The target is the glycine cleavage system transcriptional repressor from Gammaproteobacteria.

Target sequence: MLIVMKRTNAQNQKAMPATVWVKVEVNDSPHIIERFTNLFHCHNMNIAELVSKTQPAEGDIPPRLHIQISAHSPASQNSSIIEHAFYQLCTELNAQGSISVVNYPQHDSRMES

Starting minibinder: HNYYYHKIRAYEKDGLKHFDVEIMDKKGKLKRFHFVEDKNGEIDFKPPDLSPEELRLIKKHISYFQ

A model of the two together, with the target as the first chain:
């Protein structure tokens, strides 16, 4: 019986009660991706997927960076907090962005009928 | 050589963290890799046919998941 192992961090795999998905489009510059990944880490979220695409410069058009990130929270997320922080970062970086936050239902003490 | 596209997925399997990595160069050549982080938090970037630039980019992007 591995009851003792249930206290190990390896067995504390938790449900992912919130999933956050963002899309960002911005003029490419150093550290853009890092700014968004740090945002998720500051909100205790684990990044599950990162996609980046670079549209190279063409003539007078500067290079554009397109980013998609999905992240999971180990606990229910207050969506207004992360959404506000995300849009504030987008404004700071002059980026176009969208964010979706899905909180999965948690089992509560209410009994099913 | 700039790459157009990077995609990294992270997931757990059997208590270890796995990374599926796709990269695409400017000519549209797609390469796929799989890496596993061991229990000490170390990844063996075994020599697939990676250029030094490709390896640097992969390491940088994986670091965002830390």
């Amino acid at each position: 019986m591995l009851i003792v192992m249930k206290r190990t961090n390896a067995q504390n795999q938790k449900a992912m009660p919130a999933t956050v998905w963002v899309k960002v489009e911005v003029n490419d510059s150093p550290h853009i991706i890092e700014r968004f990944t740090n945002l998720f880490h500051c909100h205790n979220m684990n990044i599950a997927e990162l996609v980046s695409k670079t549209q190279p410069a063409e003539g007078d058009i500067p290079p554009r960076l397109h980013i998609q990130i999905s992240a999971h929270s180990p606990a229910s997320q207050n969506s207004s907090i992360i959404e506000h922080a995300f849009y504030q970062l987008c404004t700071e970086l002059n980026a176009q962005g969208s964010i979706s936050v899905v909180n999965y239902p948690q089992h509560d003490s209410r009994m099913e009928s | 050589h700039n790459y157009y596209y990077h995609k990294i997925r992270a997931y757990e399997k059997d208590g270890l963290k796995h990374f599926d990595v796709e990269i695409m160069d400017k000519k549209g050549k797609l390469k796929r890799f799989h890496f596993v982080e061991d229990k000490n938090g170390e990844i063996d970037f075994k020599p697939p046919d990676l250029s030094p630039e490709e390896l640097r980019l992969i390491k940088k992007h994986i670091s965002y998941f830390q």

All structures and changes in binding given here are predictions, not measurements.

Problem. Binder Lys7 forms a salt bridge with target Glu49 and touches Val51, while binder Phe65 rests on target Ile47 through Leu50. Do the mutations K7E and F65Y weaken predicted binding?

Solution. Yes, greatly, so the starting design remains the reference, the best so far. No reliable pose emerges. Glu7 may repel target Glu49, but either mutation could be responsible.

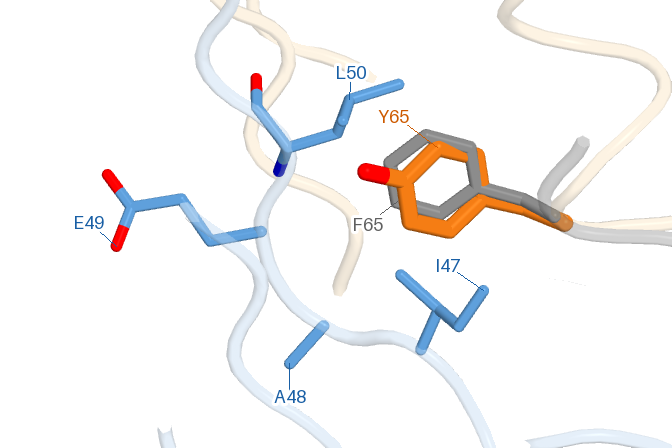
F65Y overlaid on the reference pose beside target Ile47 through Leu50, with the old side chain gray, the new orange and the target's residues blue. Only one of the repeated predictions is pictured each time, with dashes for its possible hydrogen bonds; the description keeps to bonds found in a majority of the models.

Problem. Binder Tyr5 touches target Val51 and Lys53, and binder Arg9 touches target Glu49. Binder Tyr64 lies against target Ile33, Glu34, Thr37 and Leu50, its backbone hydrogen-bonding to His41. If Y5L, R9V and Y64M were made, would predicted binding suffer?

Solution. Yes, severely. The binder finds no convincing placement, perhaps because smaller side chains cover less of the target.

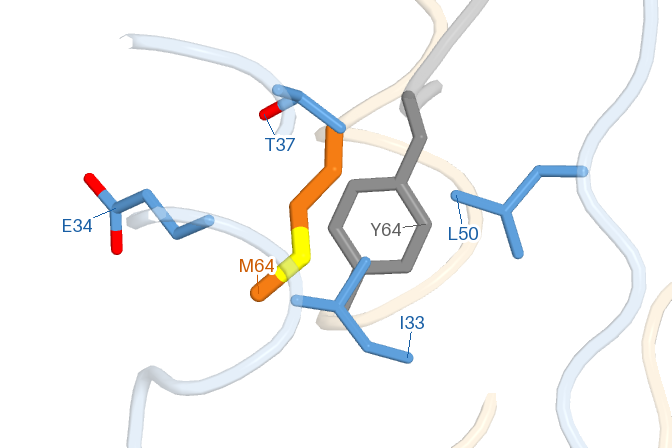
Y64M with target Ile33, Glu34, Thr37 and Leu50.

Problem. Binder Tyr4 and Ala10 make backbone hydrogen bonds with target Thr54 and Ala48, and binder Tyr64 meets the target helix. Is the Y4W, A10G, Y64F variant predicted to bind less or more avidly than the reference?

Solution. Less avidly. Both strand bonds survive, but Phe64 loses target Leu50 and His41. Poorer seating there, or glycine's flexibility, may be the cost.

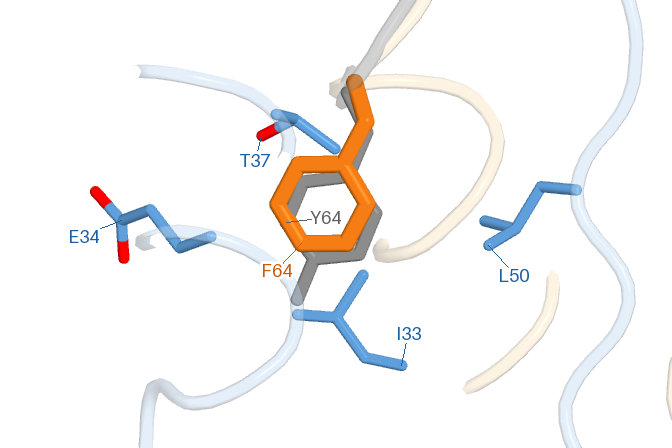
Y64F with target Ile33, Glu34, Thr37 and Leu50.

Problem. Binder His6 and Ala10 pair with the backbone of target Ser52 and Ala48, and binder Arg9 touches target Glu49. How do H6Q, R9E and A10L affect the computed favourability of binding?

Solution. It falls sharply. The binder relocates, with Gln6 pairing with target Leu2 and Val4, and Leu10 with target Lys6 and Thr8. Glu9 may be unwelcome near the original site's Glu49.

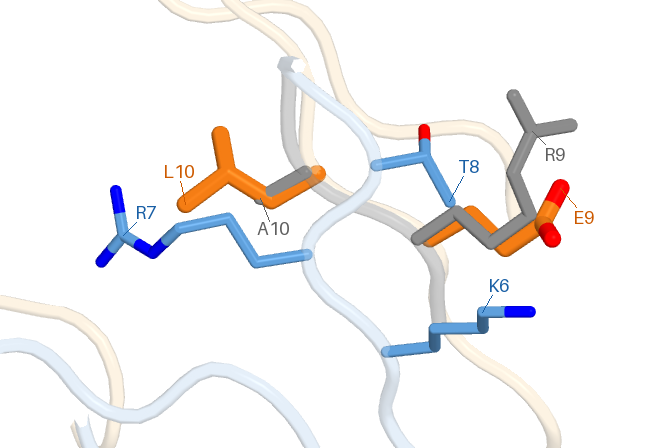
A10L and R9E with target Lys6, Arg7 and Thr8, the old binder overlaid on the new pose.

Problem. Binder Tyr3 grazes target Thr54, while binder Tyr64 and Phe65 cover the target's helix and strand. Do Y3H, Y64H and F65S weaken predicted binding?

Solution. Yes, drastically, leaving no dependable pose. Smaller, more polar residues probably bury that surface poorly.

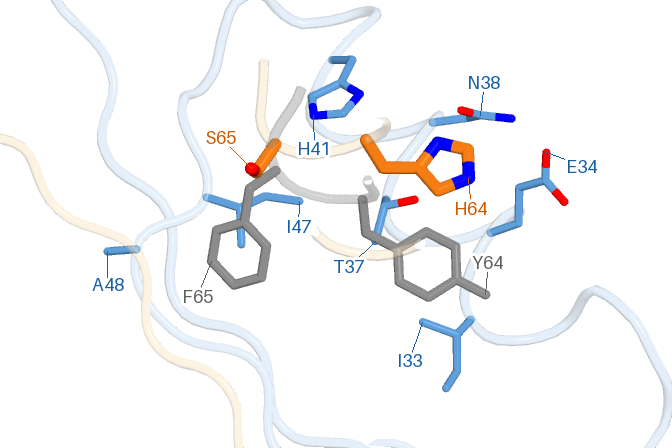
Y64H and F65S overlaid on the reference pose near target Ile33, Thr37, His41 and Ile47.

Problem. Binder Tyr5 rests on target Val51 and Lys53, and binder Ile8 pairs with the backbone of target Leu50. With Y5K and I8V, would predicted binding suffer?

Solution. No, it would improve, and this variant becomes the reference. Both positions keep their contacts, and binder Lys7 now packs against target Glu49. Lysine's long chain may stand in for the ring while its charge suits nearby Glu49, though neither mutation is tested alone.

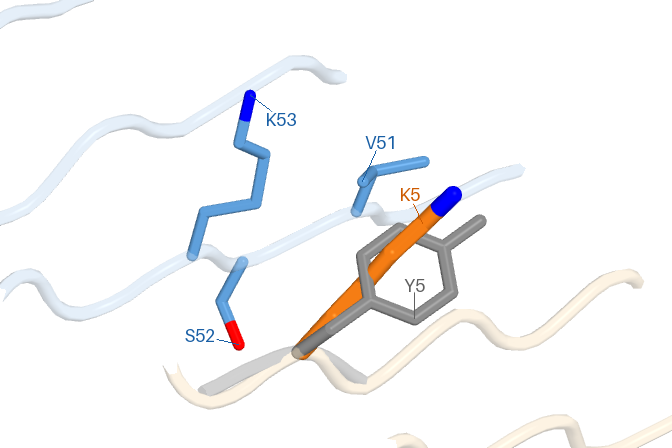
Y5K with target Val51, Ser52 and Lys53.

Problem. Binder Arg9 now only brushes target Ala48 and Glu49, while binder Phe65 covers target Ile47 through Leu50. Is the R9N, F65Q variant expected to bind less or more avidly?

Solution. Far less avidly, with no credible pose. A polar amide is probably a poor substitute for the phenyl ring.

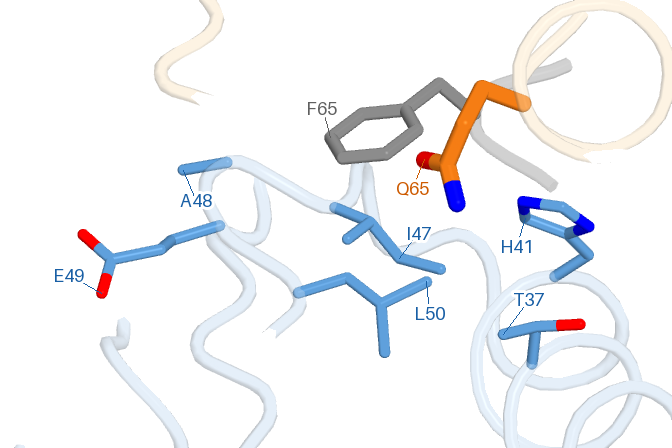
F65Q overlaid on the reference pose near target Thr37, His41 and Ile47 through Leu50.

Problem. In the reference, binder Tyr3 touches target Lys53 and Gln55, and binder Tyr64 bridges the target helix and Leu50. How do Y3F and Y64N affect computed favourability?

Solution. It drops steeply. Phe3 makes no lasting contact, and Asn64 keeps only target Thr37 and His41. Binder His6 replaces His61 in bonding to target Ser52. Uncovering target Ile33 and Leu50 is a likely cost.

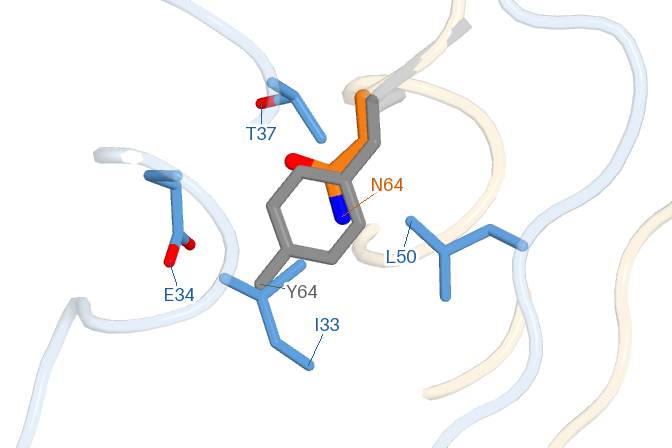
Y64N with target Ile33, Glu34, Thr37 and Leu50.

Problem. Binder Phe65 sits on the target strand, and the terminal Gln66 grazes target His41. Do F65W and Q66R weaken predicted binding?

Solution. Yes, greatly, and the pose becomes uncertain. Tryptophan may be too bulky here, although Arg66 could contribute.

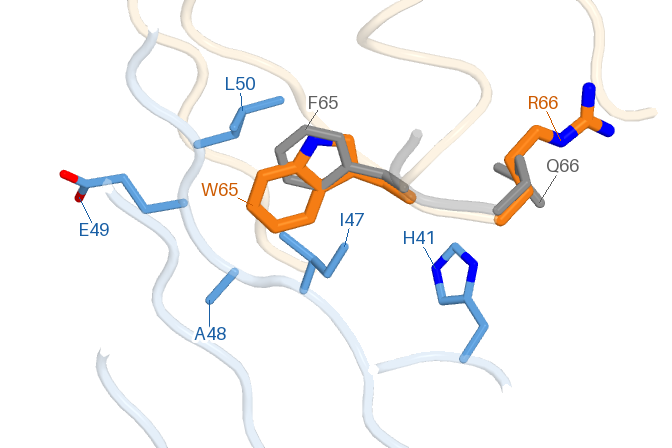
F65W and Q66R overlaid on the reference pose near target His41 and Ile47 through Leu50.

Problem. Binder Tyr4 pairs with target Thr54 and touches Pro56, binder Asp49 has no stable target contact, and binder Gln66 skims target His41. With Y4V, D49G and Q66N, would predicted binding suffer?

Solution. No, it would hold about steady, so the reference stays. Val4 keeps the backbone bond, and Asn66's backbone bonds to target His41. Packing on target Lys53, Gln55 and Pro56 is lost, suggesting that it matters little.

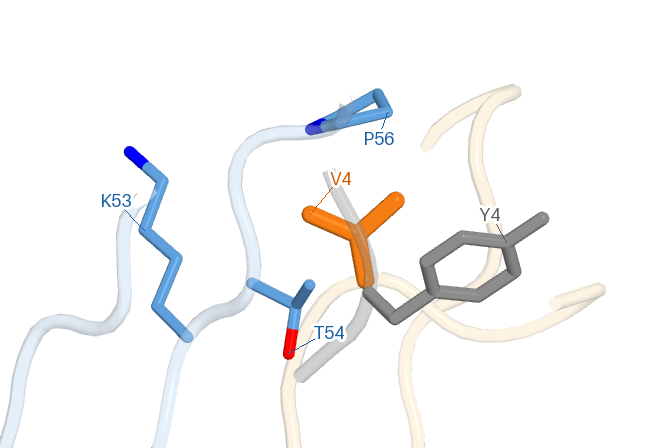
Y4V with target Lys53, Thr54 and Pro56.

Problem. Binder His6 and Val8 pair with target Ser52 and Leu50. Is the H6L, V8L variant predicted to bind less or more avidly?

Solution. About equally, and it is not kept. Both bonds persist, probably because they need only the main chain. Binder His1 gains target Asp28 and Thr54, while binder Tyr3 and His61 lose their contacts.

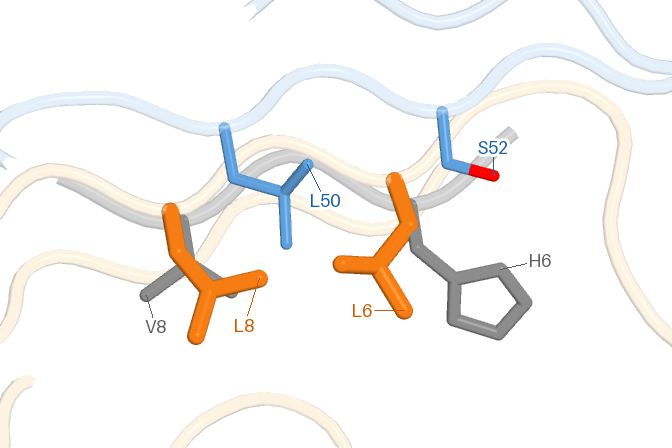
H6L and V8L with target Leu50 and Ser52.

Problem. Binder Tyr4 meets target Thr54 and Pro56, binder Tyr64 spans the target helix and Leu50, and binder Gln66 brushes target His41. How do Y4V, Y64L and Q66N affect computed favourability?

Solution. It goes down. Leu64 keeps target Ile33, Glu34 and Leu50 but loses Thr37 and His41. The other mutations were tolerated alongside D49G, so leucine's shorter reach is the likeliest cause.

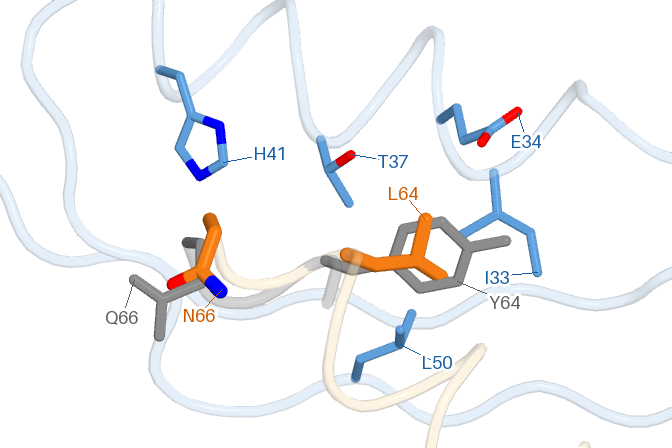
Y64L and Q66N with target Ile33, Glu34, Thr37, His41 and Leu50.

Problem. Binder Lys7 lies against target Glu49 and Val51, and binder Tyr64 and Phe65 flank target Leu50. Do K7N, Y64F and F65K weaken predicted binding?

Solution. Yes, severely, with no trustworthy pose. Putting a charge against target Ile47 and Leu50 may be especially costly.

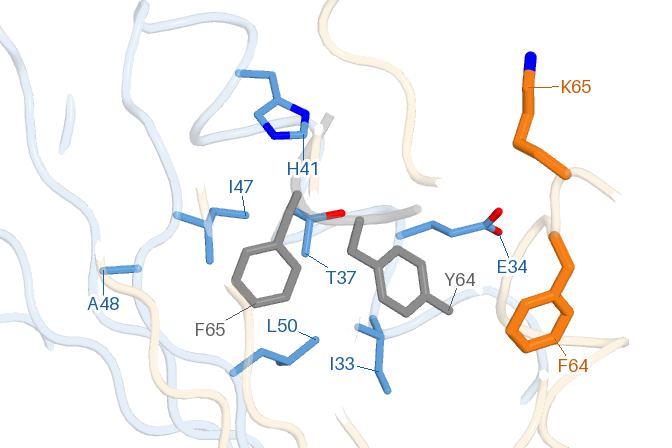
Y64F and F65K overlaid on the reference pose near target Ile33, Thr37, Ile47 and Leu50.

Problem. Binder Arg9 skims target Ala48 and Glu49, binder Tyr64 rests on the target helix, and binder Gln66 grazes target His41. With R9K, Y64W and Q66N, would predicted binding suffer?

Solution. Yes, greatly. Yet Lys9 and Trp64 keep the old contacts, and Asn66 bonds to target His41. Binder His61 loses its bond to target Ser52, but the contacts hardly explain so large a decline.

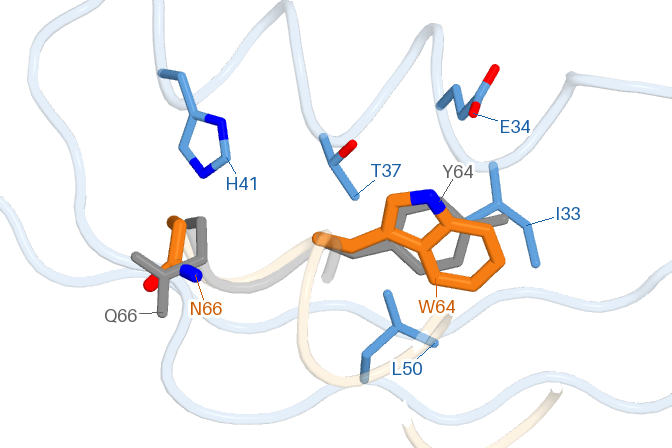
Y64W and Q66N with target Ile33, Glu34, Thr37, His41 and Leu50.

Problem. Binder Lys7 touches target Glu49 and Val51, and binder Phe65 covers target Ile47 through Leu50. Is the K7R, F65Y variant expected to bind less or more avidly?

Solution. Far less avidly, although Arg7 forms a salt bridge with target Glu49. The pose shifts, and Tyr65 trades packing on target Glu49 and Leu50 for a hydrogen bond to Leu50's backbone. The hydroxyl may force this rearrangement, which would also fit the first round.

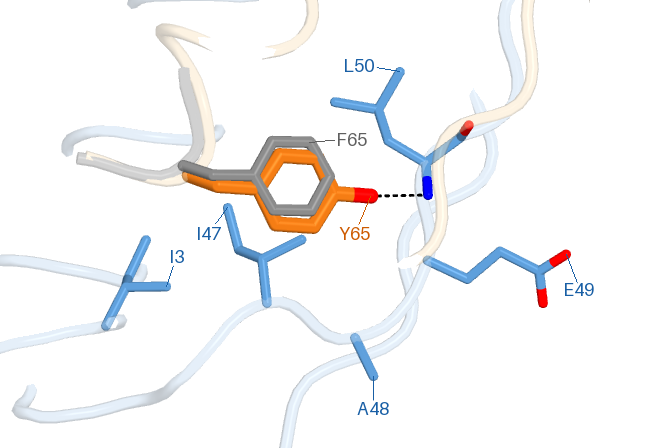
F65Y with target Ile3 and Ile47 through Leu50, the old binder overlaid on the new pose.

Problem. Binder Ala10 pairs with target Ala48, while binder Tyr64 and Phe65 cover target Ile33, Ile47 and Leu50. How do A10M, Y64N and F65V affect computed favourability?

Solution. It plunges, and no clear pose remains. Losing both rings probably removes too much hydrophobic contact.

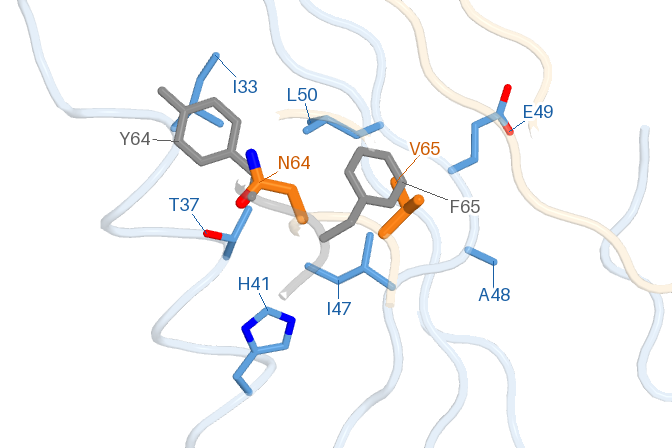
Y64N and F65V near target Ile33, Thr37, His41 and Ile47 through Leu50.

Problem. Binder Tyr4 contacts target Thr54 and Pro56, whereas binder Ile23 and Phe45 have no lasting target contact. Do Y4V, I23L and F45Y weaken predicted binding?

Solution. No, they strengthen it, and this variant becomes the reference. Val4 keeps its backbone bond, binder His6 gains a hydrogen bond to target Ser52, and binder Tyr3 leaves target Lys53 and Gln55. Leu23 and Tyr45 stay off the interface and may act through the fold, but no single mutation can be credited.

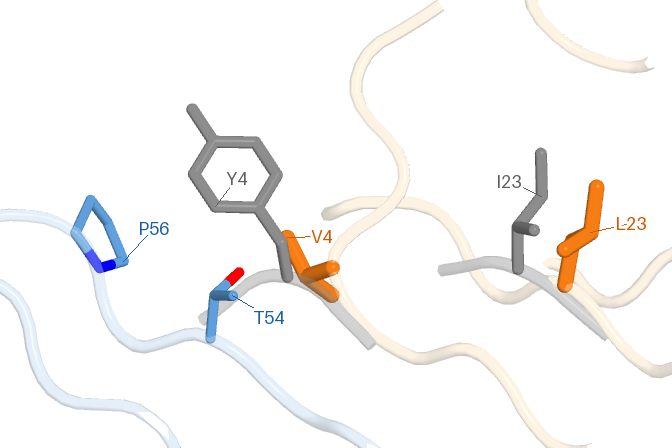
Y4V and I23L, with target Thr54 and Pro56.

This design is the best overall, carrying Y4V, Y5K, I8V, I23L and F45Y.

Final sequence: HNYVKHKVRAYEKDGLKHFDVELMDKKGKLKRFHFVEDKNGEIDYKPPDLSPEELRLIKKHISYFQ

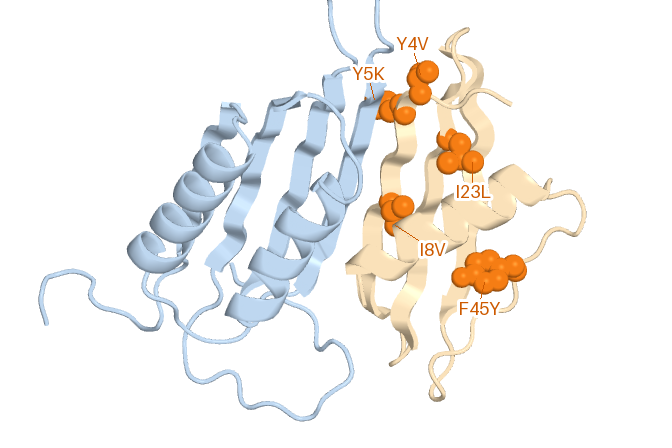
The final complex, with the target pale blue, the binder pale orange and side chains that differ from the start as orange spheres.

The predictions favor a binder strand whose positions 4, 6, 8 and 10 pair with the backbone of target Thr54, Ser52, Leu50 and Ala48. The first three tolerate some side-chain variety, while alanine is the safest choice at 10. Between them, lysines at binder positions 5 and 7 suit target Glu49, Val51 and Lys53, and binder His6 and His61 offer hydrogen bonds to target Ser52.

They also favor two rings from the binder's helix: Tyr64 against target Ile33, Glu34, Thr37 and Leu50, and Phe65 against target Ile47 through Leu50. Every variant altering either is predicted to bind more weakly, though each carries other mutations too. On this evidence, avoid smaller, bulkier or more polar replacements for these rings, and acidic residues facing target Glu49.